Researcher: The target is a ketosteroid isomerase-like protein from Actinomycetes: MNRATEALFERYHAAWVGHDPDAIAGMHSVGSVFHVHTGQEPAHGREAIRQSAAHVFELVPDLGFEPVSLRVGEDYWVAEWKMTGTTSAGVPVEIDLVDVVSVEDGLVAGKQSYVDGAAMRAAMGG

The starting binder is a nanobody: EVQLLESGGGEVQPGGSLRLSCAASGFDFSDYLMSWYRQAPGKQREWVSTILTAGLTFYAESVKGRFTISRDNAKNTLYLQMSSLRAEDTAVYYCATTSSKYVGFRGSSDNDYWGQGTLVTVKP

A model of the two together, with the target as the first chain:
Amino acid sequence: MNRATEALFERYHAAWVGHDPDAIAGMHSVGSVFHVHTGQEPAHGREAIRQSAAHVFELVPDLGFEPVSLRVGEDYWVAEWKMTGTTSAGVPVEIDLVDVVSVEDGLVAGKQSYVDGAAMRAAMGG
Amino acid sequence: EVQLLESGGGEVQPGGSLRLSCAASGFDFSDYLMSWYRQAPGKQREWVSTILTAGLTFYAESVKGRFTISRDNAKNTLYLQMSSLRAEDTAVYYCATTSSKYVGFRGSSDNDYWGQGTLVTVKP
């Protein structure tokens, strides 16, 4: 049973839906890494992770997630989403992504987000 | 033995409301996510809503804002409050869960356990 990891997933996702960068960063371990695989550099540590999340919320003020699938293990989860919203520039966001998340000591130790790069560039680069 | 039993279906006018229930037994209900699916005549079964163990909810876009999923762990019961019903909501509604760590929200094949369904008919 992976109830602790499931509970962390629920709190962590709620923080993203609530657009709360401080809560997000606080659920990451001190040495945690958040990497969106679009050619960007990884965010290392809580402050860089907080800033990265805050920037996403500035770009997509109505950011949301449509669930596709969820797999929760003892110390990881894999979640597929369709990321939704509208950029501040008025561009629709409809981006398939998968998060591969590792968990250590009740905190997110790493989050790797693999995304539709063409859709990401069209929405975020434009 | 896992058993799921839906109830609360019936006929309703457009704009009306119904509350569906799913009585669960044979497993530790509070440890498992629970889902509602529906199947209209001639169509594939489609995902409606899921509630996780700590209460996080997800909804299909077609029902968001009109349907509310909830659970009562003390009664081992899952609920779906349906409001603002439309003709396209006519379907057999199923509750479902899985013993695995994997849940597919768009496809029904990821669930291991299903109820027999309850029919909701929204009159034209």

Where do they meet?

Modeller: The binder's CDR1 and CDR2 loops face a target helix carrying R3, E6, F9, E10 and H13, while CDR3 pairs with the target strand from E66 to V72. Numbering runs sequentially along each chain, without an antibody scheme. All structures and binding effects here are computed rather than measured.

Researcher: Does A54G+K101G+V103I make a better or a worse binder?

Modeller: A better one, as predicted, so this candidate becomes the parent sequence. All three positions keep their backbone hydrogen bonds. G101 gives up packing on target V72, while the larger I103 gains it on L70. Elsewhere, binder T53 bonds to target E6, and binder R106 forms a salt bridge with E66. No single change can take the credit.

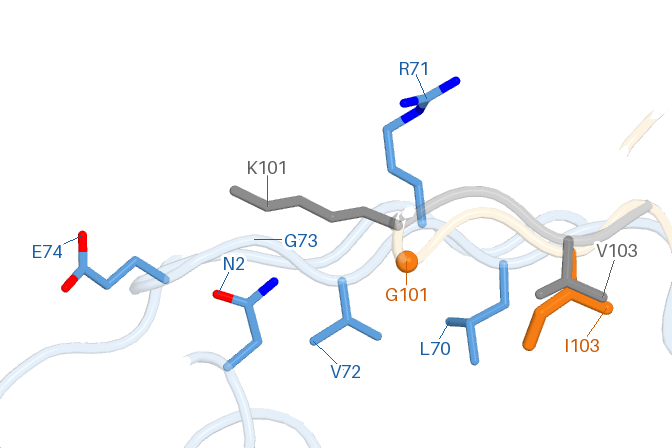
K101G and V103I beside target L70, R71 and V72, with old side chains gray, new ones orange and target residues blue. Here and below, any dashes link polar atoms that lie close in one sampled model; a bond that most other predictions lack is treated as absent in the text.

Researcher: Sort D31W+G54K: stronger binder, weaker binder or no difference.

Modeller: No predicted difference, so the parent sequence stays. W31 still rests against target R3 but loses the salt bridge. K54 adds packing on target A7 and E10, yet brings positive charge near R3. Gains and losses may cancel.

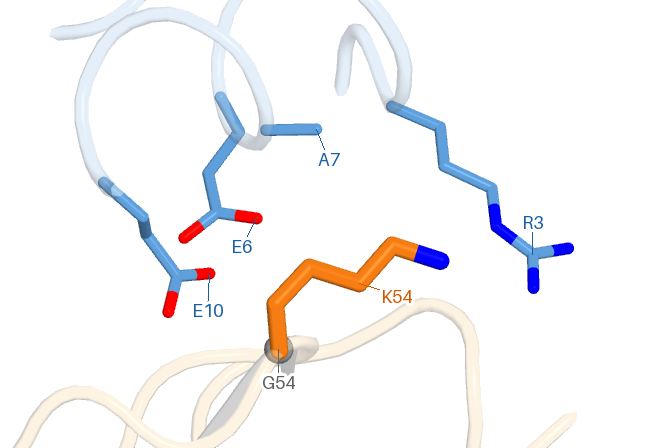
G54K beside target R3, E6, A7 and E10.

Researcher: Categorise L52D: affinity-enhancing, affinity-reducing or affinity-neutral.

Modeller: Strongly affinity-reducing, in the prediction. Leucine lies against target F9 and E10, whereas the aspartate candidate has no reliable pose. It probably suffers from replacing a hydrophobic contact with negative charge beside a glutamate.

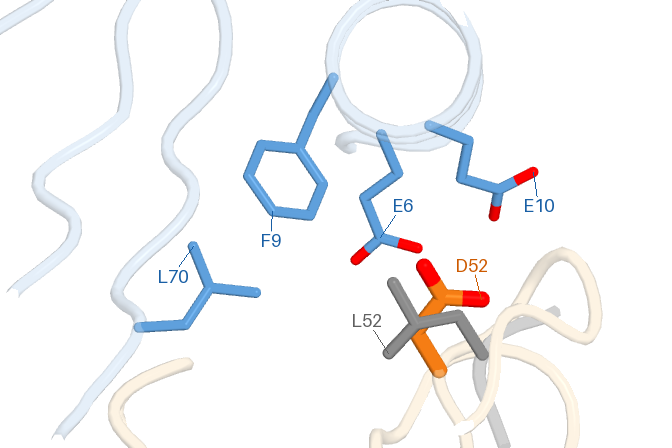
L52D beside target E6, F9 and E10.

Researcher: Is D31W+T53H+F105I harmful or helpful?

Modeller: Harmful, by prediction. W31 loses the salt bridge to target R3, and H53 trades hydrogen bonds with E6 for packing on R3. I105 still touches target P67 and L70 but lets go of V68 and S69. Binder G101 also loses its backbone bond to V72, so looser strand pairing may contribute.

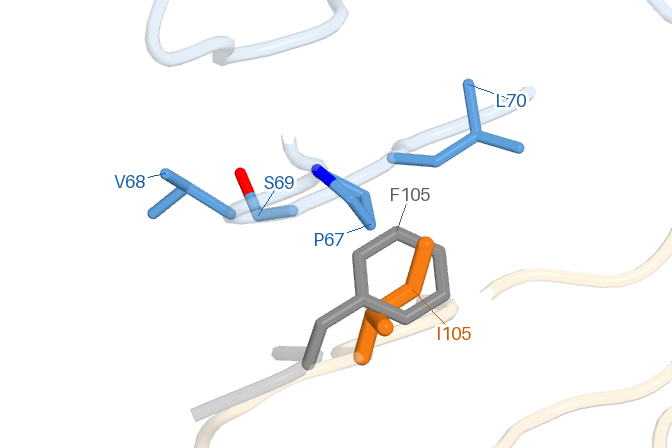
F105I beside target P67 to L70.

Researcher: Assume S100T is introduced. Is binding predicted to drop?

Modeller: No, it is predicted to stay level. Serine has no lasting target contact and threonine only grazes target R71. The change is not kept.

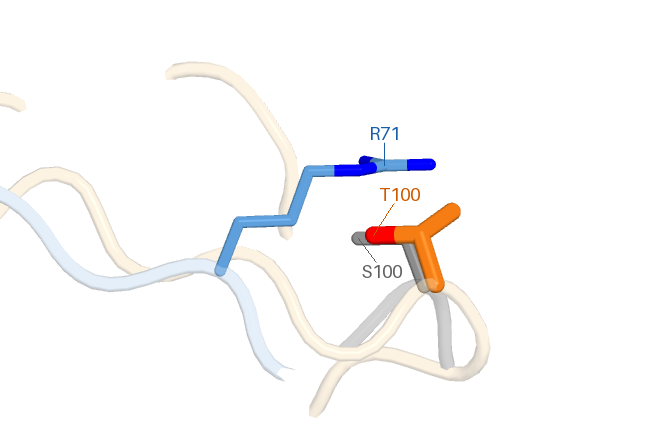
S100T beside target R71.

Researcher: Is Y102D+F105Y predicted to improve on the parent sequence?

Modeller: No, it is a step backward. D102 gains a salt bridge with target R71 but leaves S69. Y105 also turns to R71, abandoning phenylalanine's packing along target P67 to L70 and its backbone bond to V68. The new polar contacts seem a poor exchange.

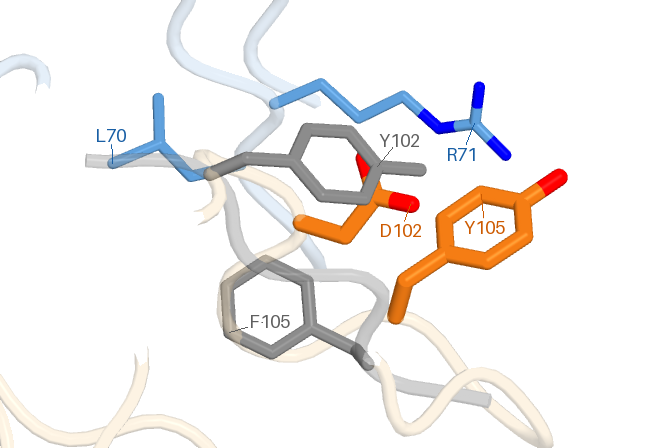
F105Y and Y102D beside target L70 and R71, with the old binder laid onto the new pose.

Researcher: Does G104N give a better or a worse binder?

Modeller: A better predicted binder, and the new parent sequence. Both residues merely brush target V68 and S69. Binder R106 no longer sits near the like-charged target K82, which might help, but the local contacts don't explain the gain.

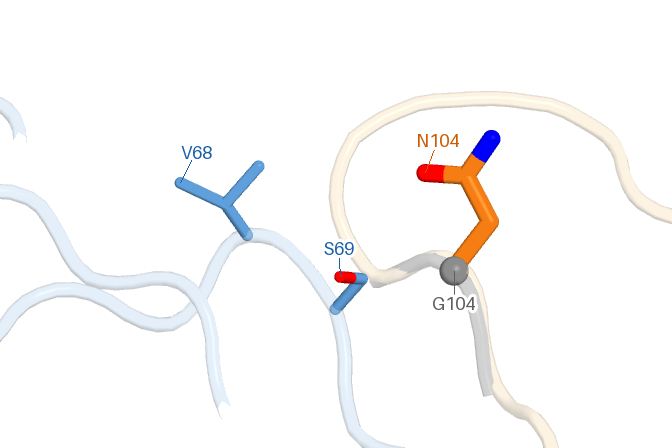
G104N beside target V68 and S69.

Researcher: Which bin takes T53R+G54N+R106Q: stronger, weaker or unchanged?

Modeller: Weaker, as modelled. R53 gains salt bridges with target E6 and E10 but approaches the positive R3. N54 contacts target E10, while binder G55 and L56 lose their backbone bonds to it. Q106 gives up the salt bridge to target E66. These losses may outweigh the new charge pairs.

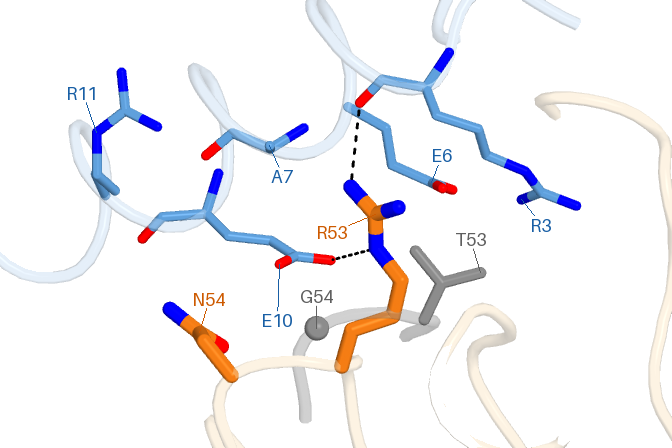
T53R and G54N beside target R3, E6, A7 and E10.

Researcher: Is G54H+Y102F+F105V affinity-enhancing, reducing or neutral?

Modeller: It reduces predicted affinity. H54 adds packing on target A7 and E10, and F102 on L70. V105, however, holds only target V68, where phenylalanine spans four residues. Binder R106 switches its salt bridge from target E66 to E80, and binder D110 gains one with R71. The missing ring at 105 is a plausible cause, though not isolated.

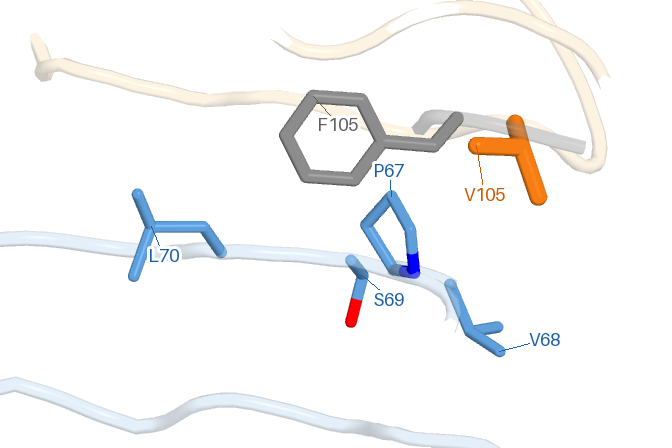
F105V beside target P67 to L70.

Researcher: Does T53Y+I103V+F105V harm or help?

Modeller: It is predicted to do great harm. Y53 touches target E6 without threonine's hydrogen bonds. V103 keeps the backbone bond to target L70, but V105 falls short of S69 and L70, and binder R106 loses its bonds to E66 and P67. Weakening both loops together may explain the size of the drop.

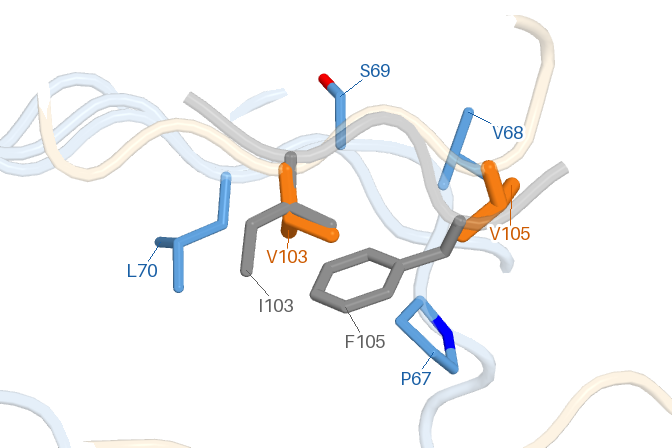
F105V and I103V beside target P67 to L70.

Researcher: Suppose L52A+T53Y+I103S goes in. Is binding expected to fall?

Modeller: Yes, it is expected to fall sharply, and the candidate cannot be placed with confidence. In the parent sequence, L52 nestles against target E6, F9 and E10, T53 bonds to E6, and I103 pairs with L70. Shrinking two hydrophobic side chains and replacing threonine presumably removes too much support.

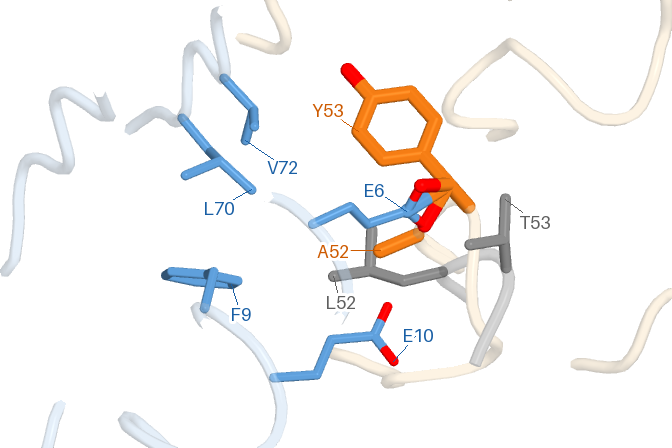
T53Y and L52A beside target E6, F9 and E10.

Researcher: Is D28T a predicted improvement on the parent sequence?

Modeller: No, it is roughly equal and is left out. Neither residue makes steady contact with the target, which probably explains the tie.

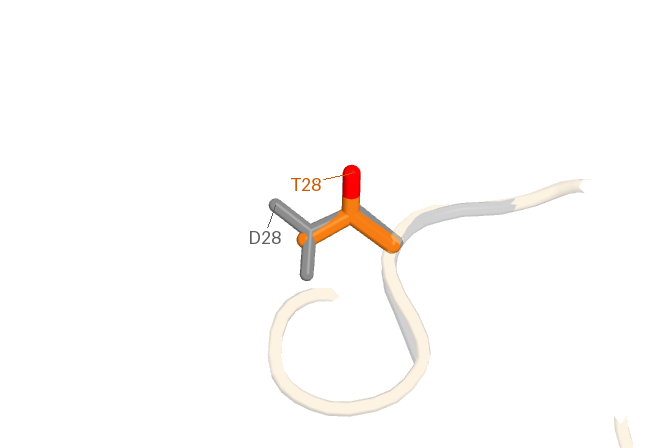
D28T, with no target residue close enough to draw.

Researcher: Does F58N+R106H leave the binder better or worse?

Modeller: Far worse in the prediction, with no dependable pose. F58 sits among target F9, H13, P67 and W81, and R106 pairs with E66. Small, polar asparagine probably suits those rings poorly, and mostly neutral histidine is unlikely to keep the salt bridge.

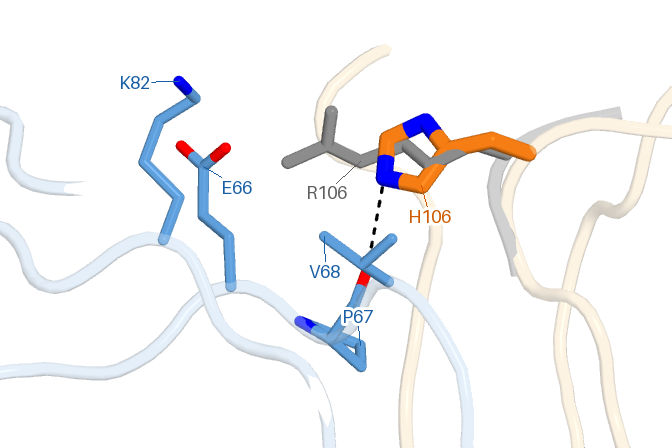
R106H beside target E66, P67, V68 and K82.

Researcher: Sort S30G+N104Q as stronger, weaker or unchanged.

Modeller: Stronger, as computed, and it becomes the parent sequence. G30 drops serine's faint touch on target R3, Q104 skims V68 and S69 as asparagine does, and binder R106 loses a hydrogen bond to target P67. The contacts leave this gain unexplained.

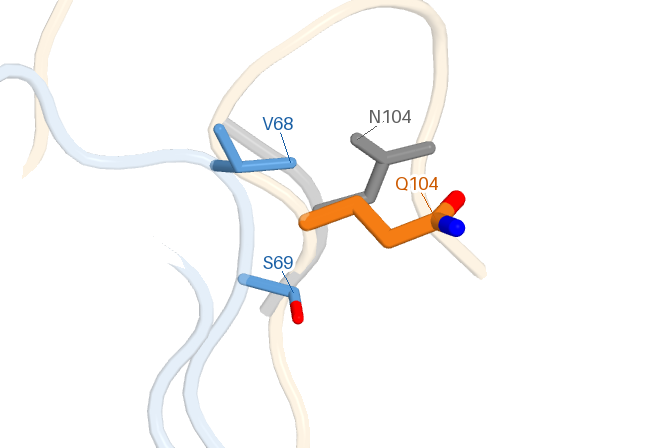
N104Q beside target V68 and S69.

Researcher: Categorise D31G+F58L+Y102R: does it enhance affinity, reduce it or neither?

Modeller: It greatly reduces predicted affinity. L58 retains only target P67 among phenylalanine's partners, and R102 puts positive charge against target R71. G31 loses the salt bridge to target R3, though binder D28 takes it over. Lost packing and repulsion may both matter.

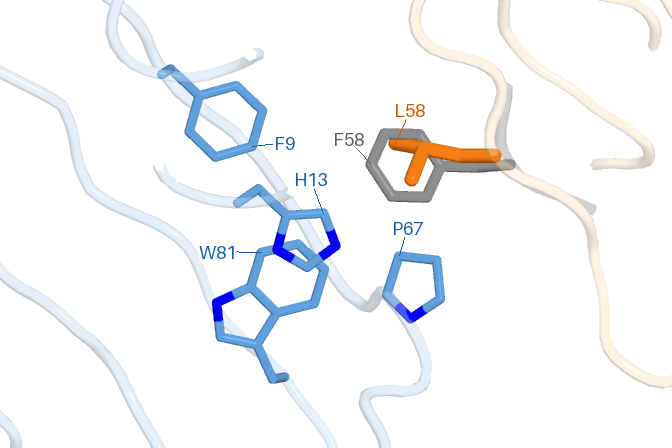
F58L beside target F9, H13, P67 and W81.

Researcher: Is G54R+F58T+Y102W harmful or helpful?

Modeller: Very harmful, as modelled. R54 adds helix packing but nears the positive target R11, while W102 lies on R71 as tyrosine does. T58 keeps target P67 and loses F9, H13 and W81. Every candidate replacing F58 fares far worse, which points to its ring, although other changes always accompany it.

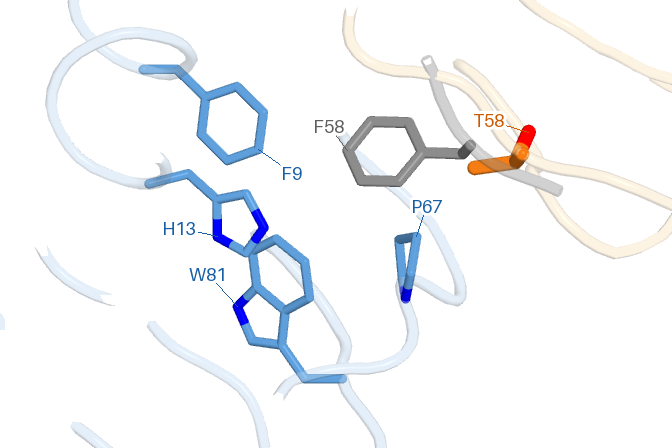
F58T beside target F9, H13, P67 and W81.

Researcher: Assume Q104D is introduced. Does predicted binding drop?

Modeller: Yes, it is predicted to drop. Aspartate makes the same glancing contact with target V68 and S69, so the contacts offer no explanation. Since both neutral amides are accepted here, negative charge may be the problem.

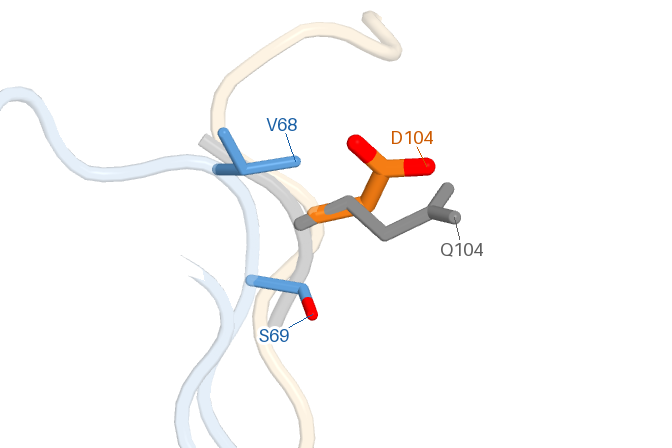
Q104D beside target V68 and S69.

Researcher: Is L56A+S108G expected to improve on the parent sequence?

Modeller: No, it is a step backward. A56 keeps its backbone bond and packing with target E10 but loses leucine's reach to H13. Position 108 has no steady target contact either way, so the shorter side chain at 56 is the likelier cause.

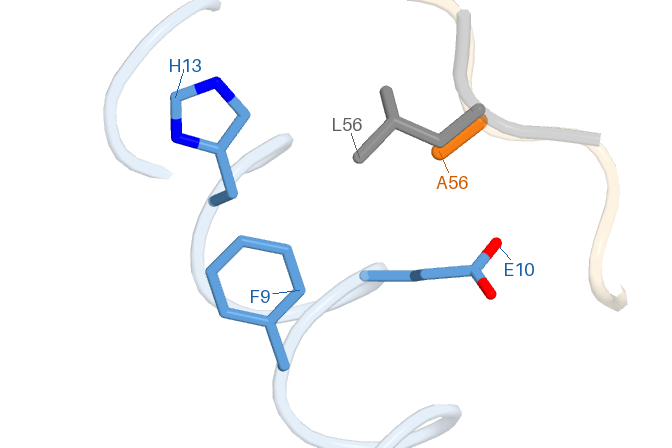
L56A beside target F9, E10 and H13.

Researcher: Which candidate is best overall?

Modeller: The one carrying S30G+A54G+K101G+V103I+G104Q, which is predicted to bind far better than the start and has a confidently modelled interface: EVQLLESGGGEVQPGGSLRLSCAASGFDFGDYLMSWYRQAPGKQREWVSTILTGGLTFYAESVKGRFTISRDNAKNTLYLQMSSLRAEDTAVYYCATTSSGYIQFRGSSDNDYWGQGTLVTVKP

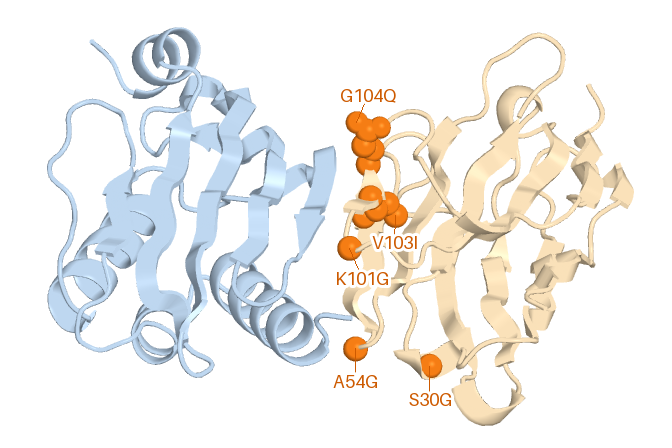
The final complex, with the target pale blue, the binder pale orange and side chains that differ from the start as orange spheres.

Researcher: What does this target want from a binder?

Modeller: At the helix, the predictions favor hydrophobic packing: binder L52 on target F9 and E10, L56 reaching H13, and aromatic F58 among F9, H13, P67 and W81. Alongside, binder T53 hydrogen-bonds to target E6, and the backbone of 54 to 56 holds E10.

Along the strand, they favor backbone pairing from binder G101, I103 and F105 to target V72, L70 and V68, with the F105 ring lying across the strand and R106 paired with target E66. A neutral amide suits binder position 104, while 28 and 100 tolerate threonine without benefit.

They disfavor aspartate at binder position 52 or 104. Judging from combined changes, they also disfavor replacing F58, F105 or T53, or shortening L56. New salt bridges bring no predicted gain in candidates that give up this packing and backbone bonding.